Reshaping a nanobody against a peptidase M15A domain

A tyrosine on one of the target's strands, its ring flanked by loops, is the landmark of this binding site. The target is a peptidase M15A C-terminal domain-containing protein from Bacillota, and the binder is a 122-residue nanobody. All structures and outcomes here are computed, not measured.

Target sequence: MALKNFTPDEFKCYCGCGLDVCEKLKGFAQNLRDYFGWPLVISSGARCPPVNRAEGGVPDSCHLTGEAFDGYFPGHMNEAVMQHMADFAVGQGIGVIRYPNQLFCHFQVYPRNSITY

Starting nanobody: EVQLQASGGGLVQAGGSLRLSCAASGSDFIIVLAAWYRQSPGKERELVAKSFEVTTIYADSVKGRFTISNDAAKNTVDLQMNSLKPEDTAVYYCNAKILLLDDPDETIRNVWGQGTQVTVSS

Structure prediction before any mutation:
């Protein structure tokens, strides 16, 4: 599915292997962008095993299967905005981890609603 | 449109230093994420360093030796590489995510520079 505000390669693993984020999460990314009205940066998408290891990802990371992405709104991130992003994600059936010290959120297919300092 | 131009590669002895520079040029834009990657022959491209907002991420193999820095006034993304080892030998690629200031859709563009060779001899 073509997304209004994202390019086709934006969620893919950066190594060039072709691993991609699932359509459910791509749809969520567009919904999140539409709801807040701000540009959404995908800071990490799918991560194949070597890429996941290089980024310090855990061995069972949802990024390994294209079932997660990390994102943020440039210039807008604070704890209140991240809480609103988390509420929106949970309302859409999307799991979320907020990283307030790094100013981004992790979104995943599986239920989660947590904060990590 | 925005283009990235990487420079600063070369041959260096183990224990030496190099500074890579990635210059961004084009229409009115801001860089919202900057990164350096590297690729050795026969291996997949790997992250070296990534910077966005207040966050900087380094690969474990380069922590404490490499520093990514951004200069918004010059539109450059630099990688200072100290204490170089033979295993740092690779082609290094800069990458940026760009917001074009005159784009009404505010679509984030993902841009790659051409690689620059770094060779570390023992």
């Amino acid at each position: 599915m073509a997304l209004k505000n994202f390019t086709p390669d934006e969620f893919k693993c950066y190594c060039g292997c072709g691993l991609d984020v699932c359509e459910k999460l791509k749809g969520f990314a567009q919904n999140l962008r539409d709801y807040f009205g701000w540009p959404l940066v995908i800071s990490s998408g799918a991560r194949c095993p070597p890429v996941n290891r290089a980024e310090g990802g855990v061995p069972d990371s949802c990024h390994l299967t294209g079932e997660a992405f990390d994102g943020y709104f440039p210039g807008h991130m604070n704890e209140a905005v991240m809480q609103h992003m988390a509420d929106f994600a949970v309302g859409q059936g999307i799991g979320v981890i907020r990283y307030p010290n790094q100013l981004f959120c992790h979104f995943q297919v599986y239920p989660r609603n947590s904060i990590t300092y | 449109e925005v283009q990235l131009q990487a420079s600063g590669g070369g041959l260096v002895q183990a224990g030496g230093s190099l500074r890579l520079s990635c210059a961004a040029s084009g229409s009115d834009f801001i860089i919202v994420l900057a990164a350096w990657y590297r690729q050795s022959p026969g291996k997949e491209r790997e992250l070296v360093a990534k910077s966005f907002e207040v966050t900087t991420i380094y690969a474990d193999s380069v922590k404490g030796r490499f520093t990514i820095s951004n200069d918004a006034a010059k539109n450059t993304v630099d990688l200072q590489m100290n204490s170089l080892k033979p295993e740092d030998t690779a082609v290094y690629y800069c990458n940026a995510k760009i917001l074009l200031l005159d784009d009404p859709d505010e679509t984030i563009r993902n841009v790659w520079g051409q690689g620059t060779q770094v060779t570390v001899s023992s």

Numbering runs sequentially along each chain, not by an antibody scheme. That tyrosine is the target's Y72, and the nanobody meets it with CDR1 and CDR2. CDR3 lies along the target's N5, R33 and P39 to I42, while framework residues reach its Y14 and E55. Substitutions are always in the nanobody, and each mutant is built on the current lead, beginning with the starting sequence.

Q: Is the F52Y/T107I mutant predicted to hold the target as well as the starting design?

A: Yes, and even better. In CDR2, F52 rests against the target's S43, Y72 and F104. Tyrosine keeps Y72 and trades the other two for Q102, hydrogen bonding to its backbone, plausibly through the added hydroxyl. In CDR3, I107 extends threonine's contact with the target's N5 to F6 and T7. Framework Y37 also gains a hydrogen bond to the target's E55, though L47 loses one to Y14. Either substitution could be responsible, and both enter the current lead.

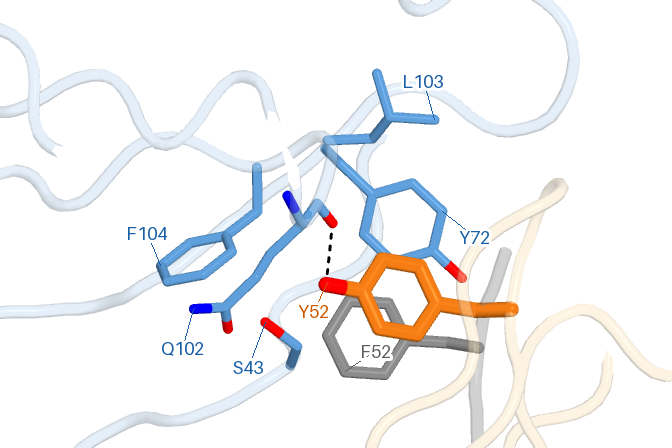
F52Y beside the target's S43, Y72, Q102 and F104, with the old side chain gray, the new one orange and target residues blue. These views use one predicted model apiece and draw its polar contacts as dashes; the text counts only contacts that most of the models share.

Q: Compare Y52G/E53Y/L99I with the current lead: which is expected to bind more tightly?

A: The current lead, by far. The mutant has no dependable placement on the target, so only the old contacts can guide us. Glycine removes the ring lying on the target's Y72 and Q102. E53, also in CDR2, had rested on Y72 and P74 and hydrogen bonded to the backbone of G75. CDR3's L99 only grazed the target's P39, so the CDR2 changes are the likelier culprits.

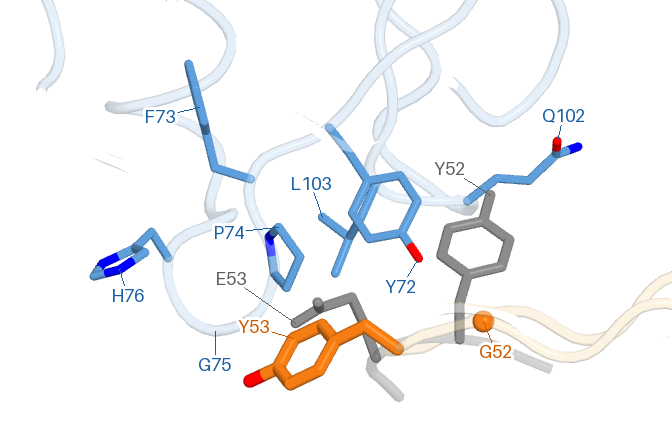
E53Y and Y52G near the target's Y72, P74, G75 and Q102.

Q: What is V32Y/E53L/K97Q likely to do to binding?

A: It is predicted to diminish it greatly, with no reliable complex emerging. CDR1's V32 sits against the target's V41 and P74, where tyrosine may be awkward to fit. Leucine at 53 has no polar tip to offer the target's G75. In CDR3, glutamine shortens and neutralizes K97, which hydrogen bonded to the backbone of the target's I42.

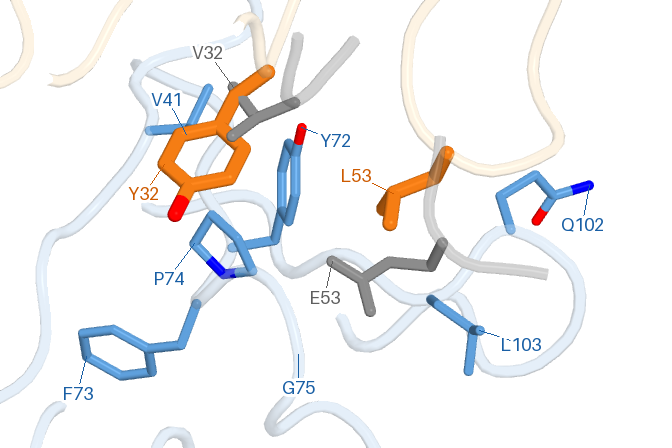
E53L and V32Y with the target's V41, Y72, P74 and G75.

Q: Pick the word for the predicted binding of L33K/Y52G/L99K: stronger or weaker?

A: Weaker, by a wide margin, and the binding position is uncertain. CDR1's L33 only brushes the target's S43 and Y72, as L99 does P39. Lysines there put charges that may lack partners at the interface, while glycine again strips away the ring at 52.

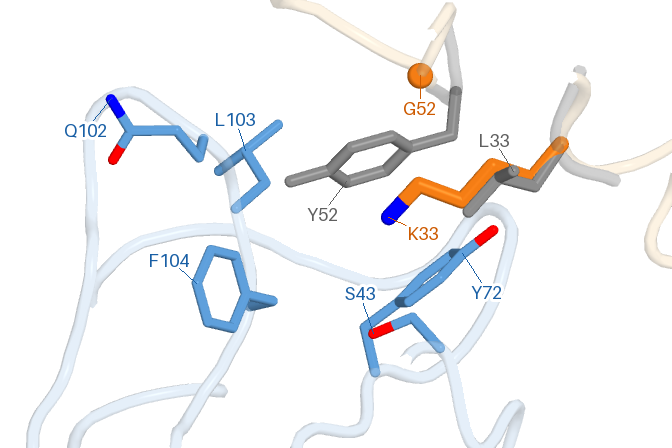
Y52G and L33K near the target's S43, Y72 and Q102.

Q: Briefly: V32L/T55I/R109H and predicted binding?

A: It improves. L32 keeps valine's contacts with the target's V41 and P74 and its backbone hydrogen bond to Y72, perhaps filling that greasy spot more fully. In CDR2, I55 gives up threonine's hydrogen bond to the target's Q102 but lies against both Q102 and L103, a natural partner for a hydrocarbon side chain. CDR3's R109 hardly reached the target's T7, and histidine makes no lasting contact. All three carry forward, with the credit undivided.

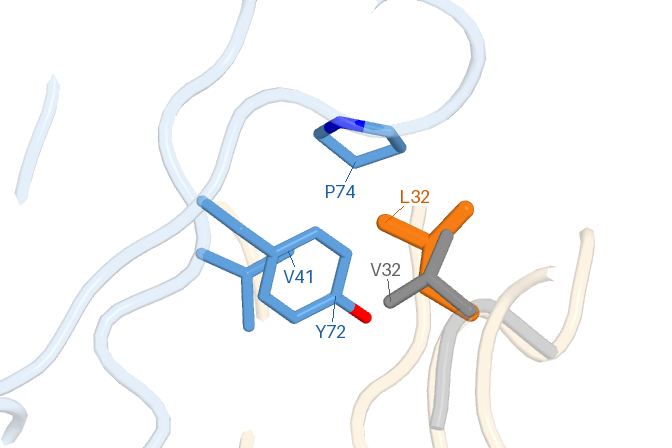
V32L among the target's V41, Y72 and P74.

Q: Is Y52M/E53T predicted to hold on as well as the current lead?

A: No, far less well. Methionine still reaches the target's Y72 but loses the hydrogen bond to Q102. The shorter T53 merely skims Y72, P74 and G75, losing glutamate's bond to the G75 backbone. New contacts from the nanobody's L33 and V54 apparently cannot replace these two polar anchors.

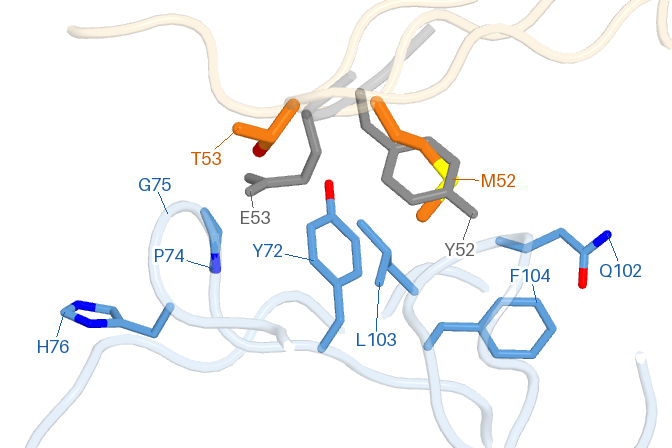
Y52M and E53T facing the target's Y72, P74, G75 and Q102.

Q: Between K50S/Y52F and the current lead, which is modelled as the tighter binder?

A: The current lead, by a long way, and the mutant has no trustworthy binding position. CDR2's K50 forms a salt bridge with the target's E55, which short, neutral serine cannot make. Phenylalanine lacks the hydroxyl that probably bonds to the target's Q102. The starting design did dock with F52, which casts suspicion on K50S without isolating it.

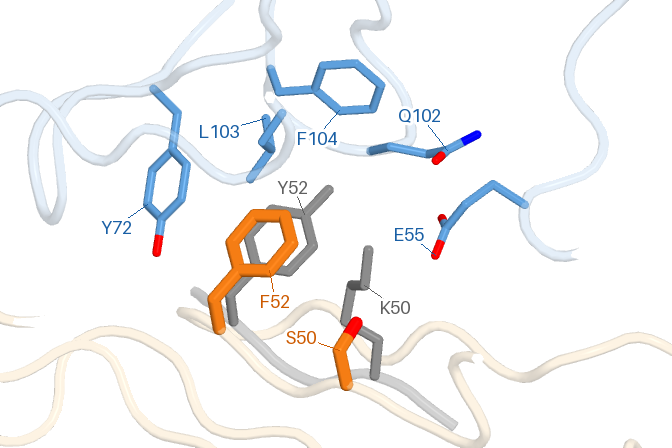
Y52F and K50S with the target's E55, Y72 and Q102.

Q: What is the likely effect of L32K/K97L/I108D on binding?

A: A large predicted loss, with no convincing complex. L32 and CDR3's I108 both cover the target's V41, with P74 on one side and P39 and L40 on the other. Charges probably suit this nonpolar patch poorly. K97L makes the opposite swap, removing the amine that can bond to the backbone of the target's I42.

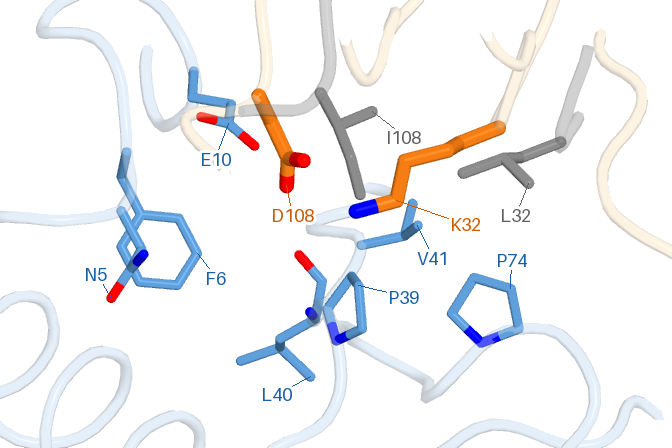
I108D and L32K around the target's P39, L40, V41 and P74.

Q: Stronger or weaker: how is Y52M/E53L/I108V expected to bind?

A: Much weaker. M52 again keeps the target's Y72 without the Q102 hydrogen bond, and L53 loses glutamate's contacts altogether. Valine, one carbon smaller than isoleucine, loses V41 and only grazes P39, L40 and a few other target residues. CDR2 and CDR3 both appear to loosen.

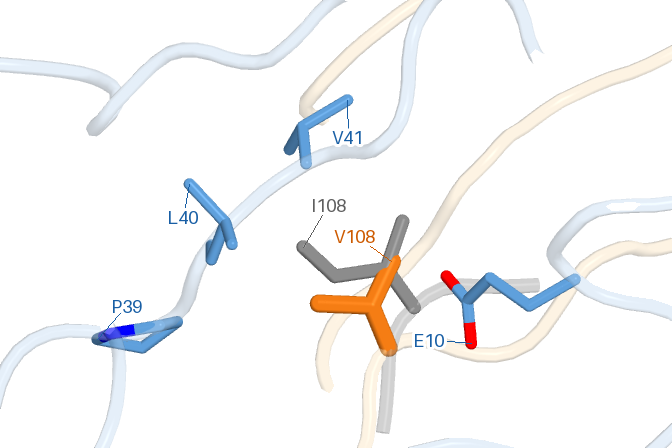
I108V beside the target's P39, L40 and V41.

Q: In short, what is predicted for binding with D105N/E106D?

A: No real effect. In CDR3, N105 keeps the hydrogen bond to the target's N5, which uses the nanobody's backbone, and now leans on K4. D106 retains glutamate's salt bridge with the target's R33 and its contact with P39, so a shorter acid seems sufficient. The current lead stays unchanged.

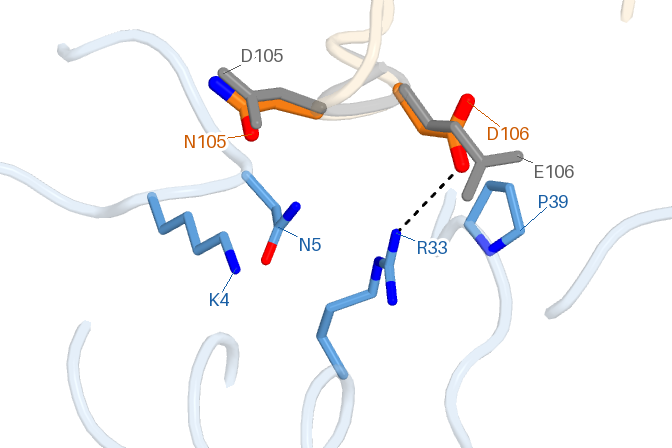
E106D and D105N with the target's K4, N5, R33 and P39.

Q: In the prediction, does I30K/I57E hold the target as well as the current lead?

A: Yes, and better still. Position 30 in CDR1 makes no lasting contact with either side chain, and position 57 in CDR2 only brushes the target's Q102 before and after. Farther off, the nanobody's D105 gains a salt bridge with the target's K4. Charged residues generally suit exposed positions, but the local contacts do not explain this gain. Both substitutions join the current lead.

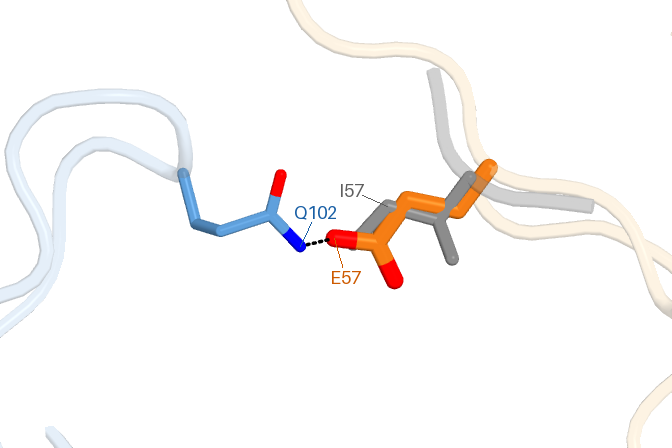
I57E near the target's Q102.

Q: Which is expected to bind more tightly, L32W/E57S/E106Y or the current lead?

A: The current lead, by a large margin. Tryptophan keeps leucine's contacts with the target's V41, Y72 and P74, and S57 loses only a glancing touch on Q102. Y106 still lies on the target's P39 but has no charge to pair with R33. The nanobody's D105 also loses its salt bridge to K4, and I108 slips off P39. The lost charge pairs are a plausible cause, though tryptophan's bulk may contribute.

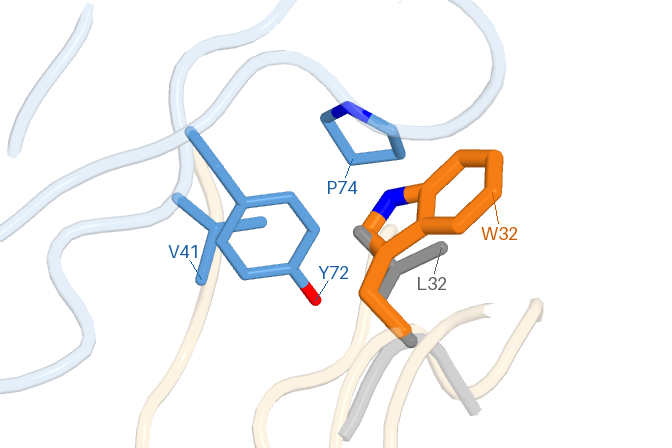
L32W against the target's V41, Y72 and P74.

Q: What is L32V/E57G likely to do to binding?

A: The prediction is that it diminishes it. Valine touches the same target residues as leucine, but the nanobody's I108 loses its contact with P39, which it had gained when L32 arrived. That fits leucine being the better size, although G57 loses its light touch on the target's Q102 and may make the backbone more flexible.

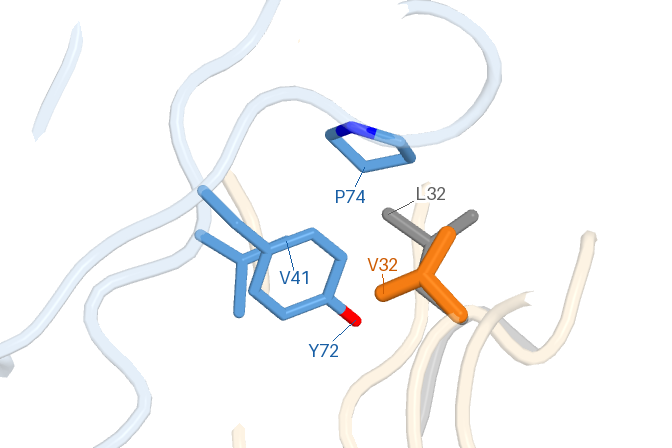
L32V next to the target's V41, Y72 and P74.

Q: Choose a word for the modelled binding of Y52L/H109S: stronger or weaker?

A: Weaker, and greatly so. Leucine keeps the target's Y72 but neither touches Q102 nor bonds to its backbone. Serine at 109 gives up only a faint contact with the target's T7. The loss probably comes from position 52, where a greasy side chain alone seems insufficient.

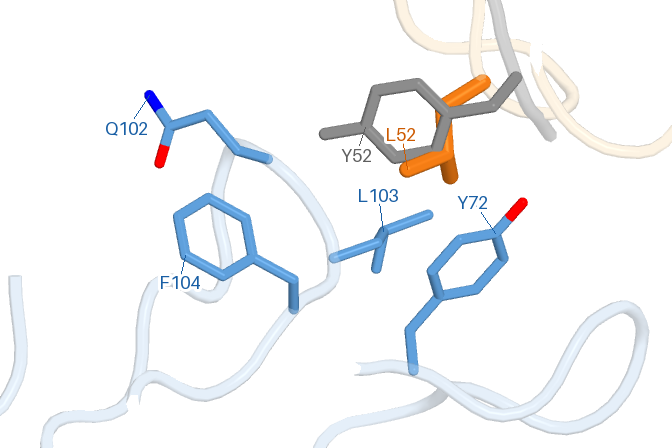
Y52L with the target's Y72, Q102, L103 and F104.

Q: Briefly, what is expected for binding with L33E/I55T?

A: It is severely impaired. E33 makes a new hydrogen bond to the target's Y72, but the nanobody's L32 loses its own bond to that residue, K97 loses its bond to I42, and D105 loses its salt bridge with K4. T55 only skims the target's N101 to L103. Threonine served at 55 in earlier leads, so the new charge at 33 may be the greater disturbance.

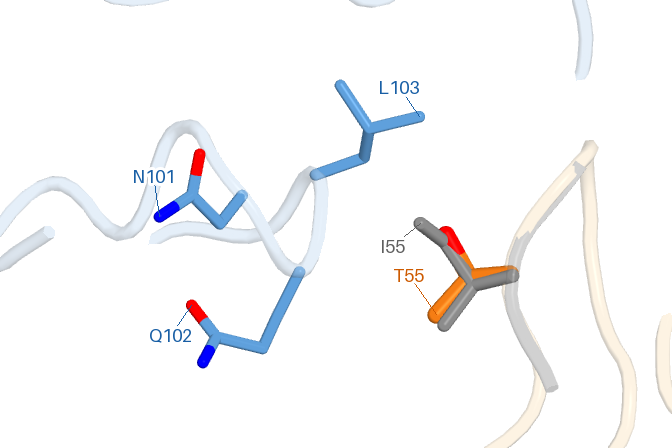
I55T beside the target's N101, Q102 and L103.

Q: Is Y52G/V54D/K97L predicted to keep the current lead's hold on the target?

A: No, it holds far less well, with no reliable placement. Glycine removes the side chain spanning the target's Y72 and Q102, and CDR2's D54 puts a charge near its L103. Leucine at 97 is nonpolar like the stem of lysine, which lies along the target's V41 to S43, but has no amine for the I42 backbone. Any of these could contribute.

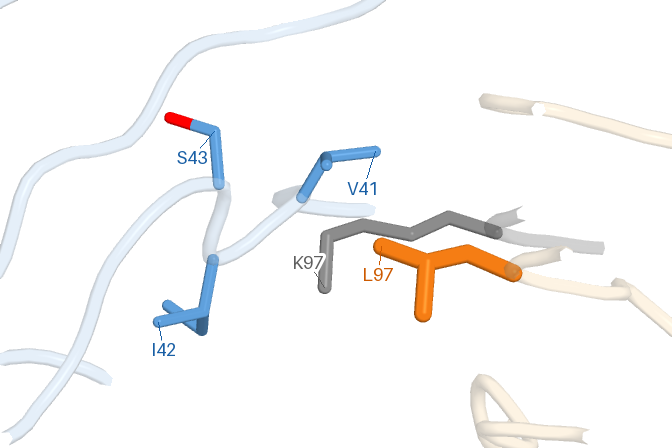
K97L along the target's V41, I42 and S43.

The best design overall is the lead that emerged from I30K/I57E. It carries I30K/V32L/F52Y/T55I/I57E/T107I/R109H, has a confidently modelled interface, and is predicted to bind far better than the starting nanobody.

Final nanobody: EVQLQASGGGLVQAGGSLRLSCAASGSDFKILLAAWYRQSPGKERELVAKSYEVITEYADSVKGRFTISNDAAKNTVDLQMNSLKPEDTAVYYCNAKILLLDDPDEIIHNVWGQGTQVTVSS

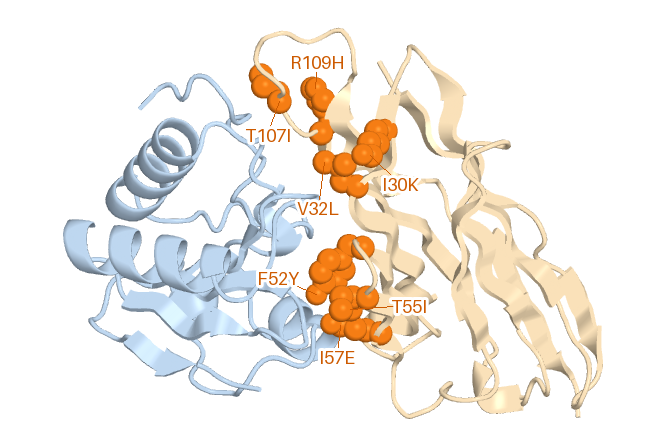
The whole final complex, with the target pale blue, the nanobody pale orange and the side chains that differ from the start as orange spheres.

Since substitutions always came in groups, what this target wants is an inference. The predictions favor tyrosine at nanobody position 52, lying on the target's Y72 and bonding to the Q102 backbone, with E53 reaching the G75 backbone and K97 the I42 backbone. They favor medium-sized hydrocarbon side chains on the greasy patches: L32 and I108 around the target's V41, and I55 against its L103. They also favor matched charges, with K50 facing the target's E55 and either glutamate or aspartate at 106 facing its R33. Framework Y37 and W112 complete the interface on the target's Y14.

The changes to avoid, by the same predictions, are replacing Y52, E53 or K97, breaking those two charge pairs, shrinking I108, putting a charge at 32, 33 or 108, and placing a large aromatic ring at 32.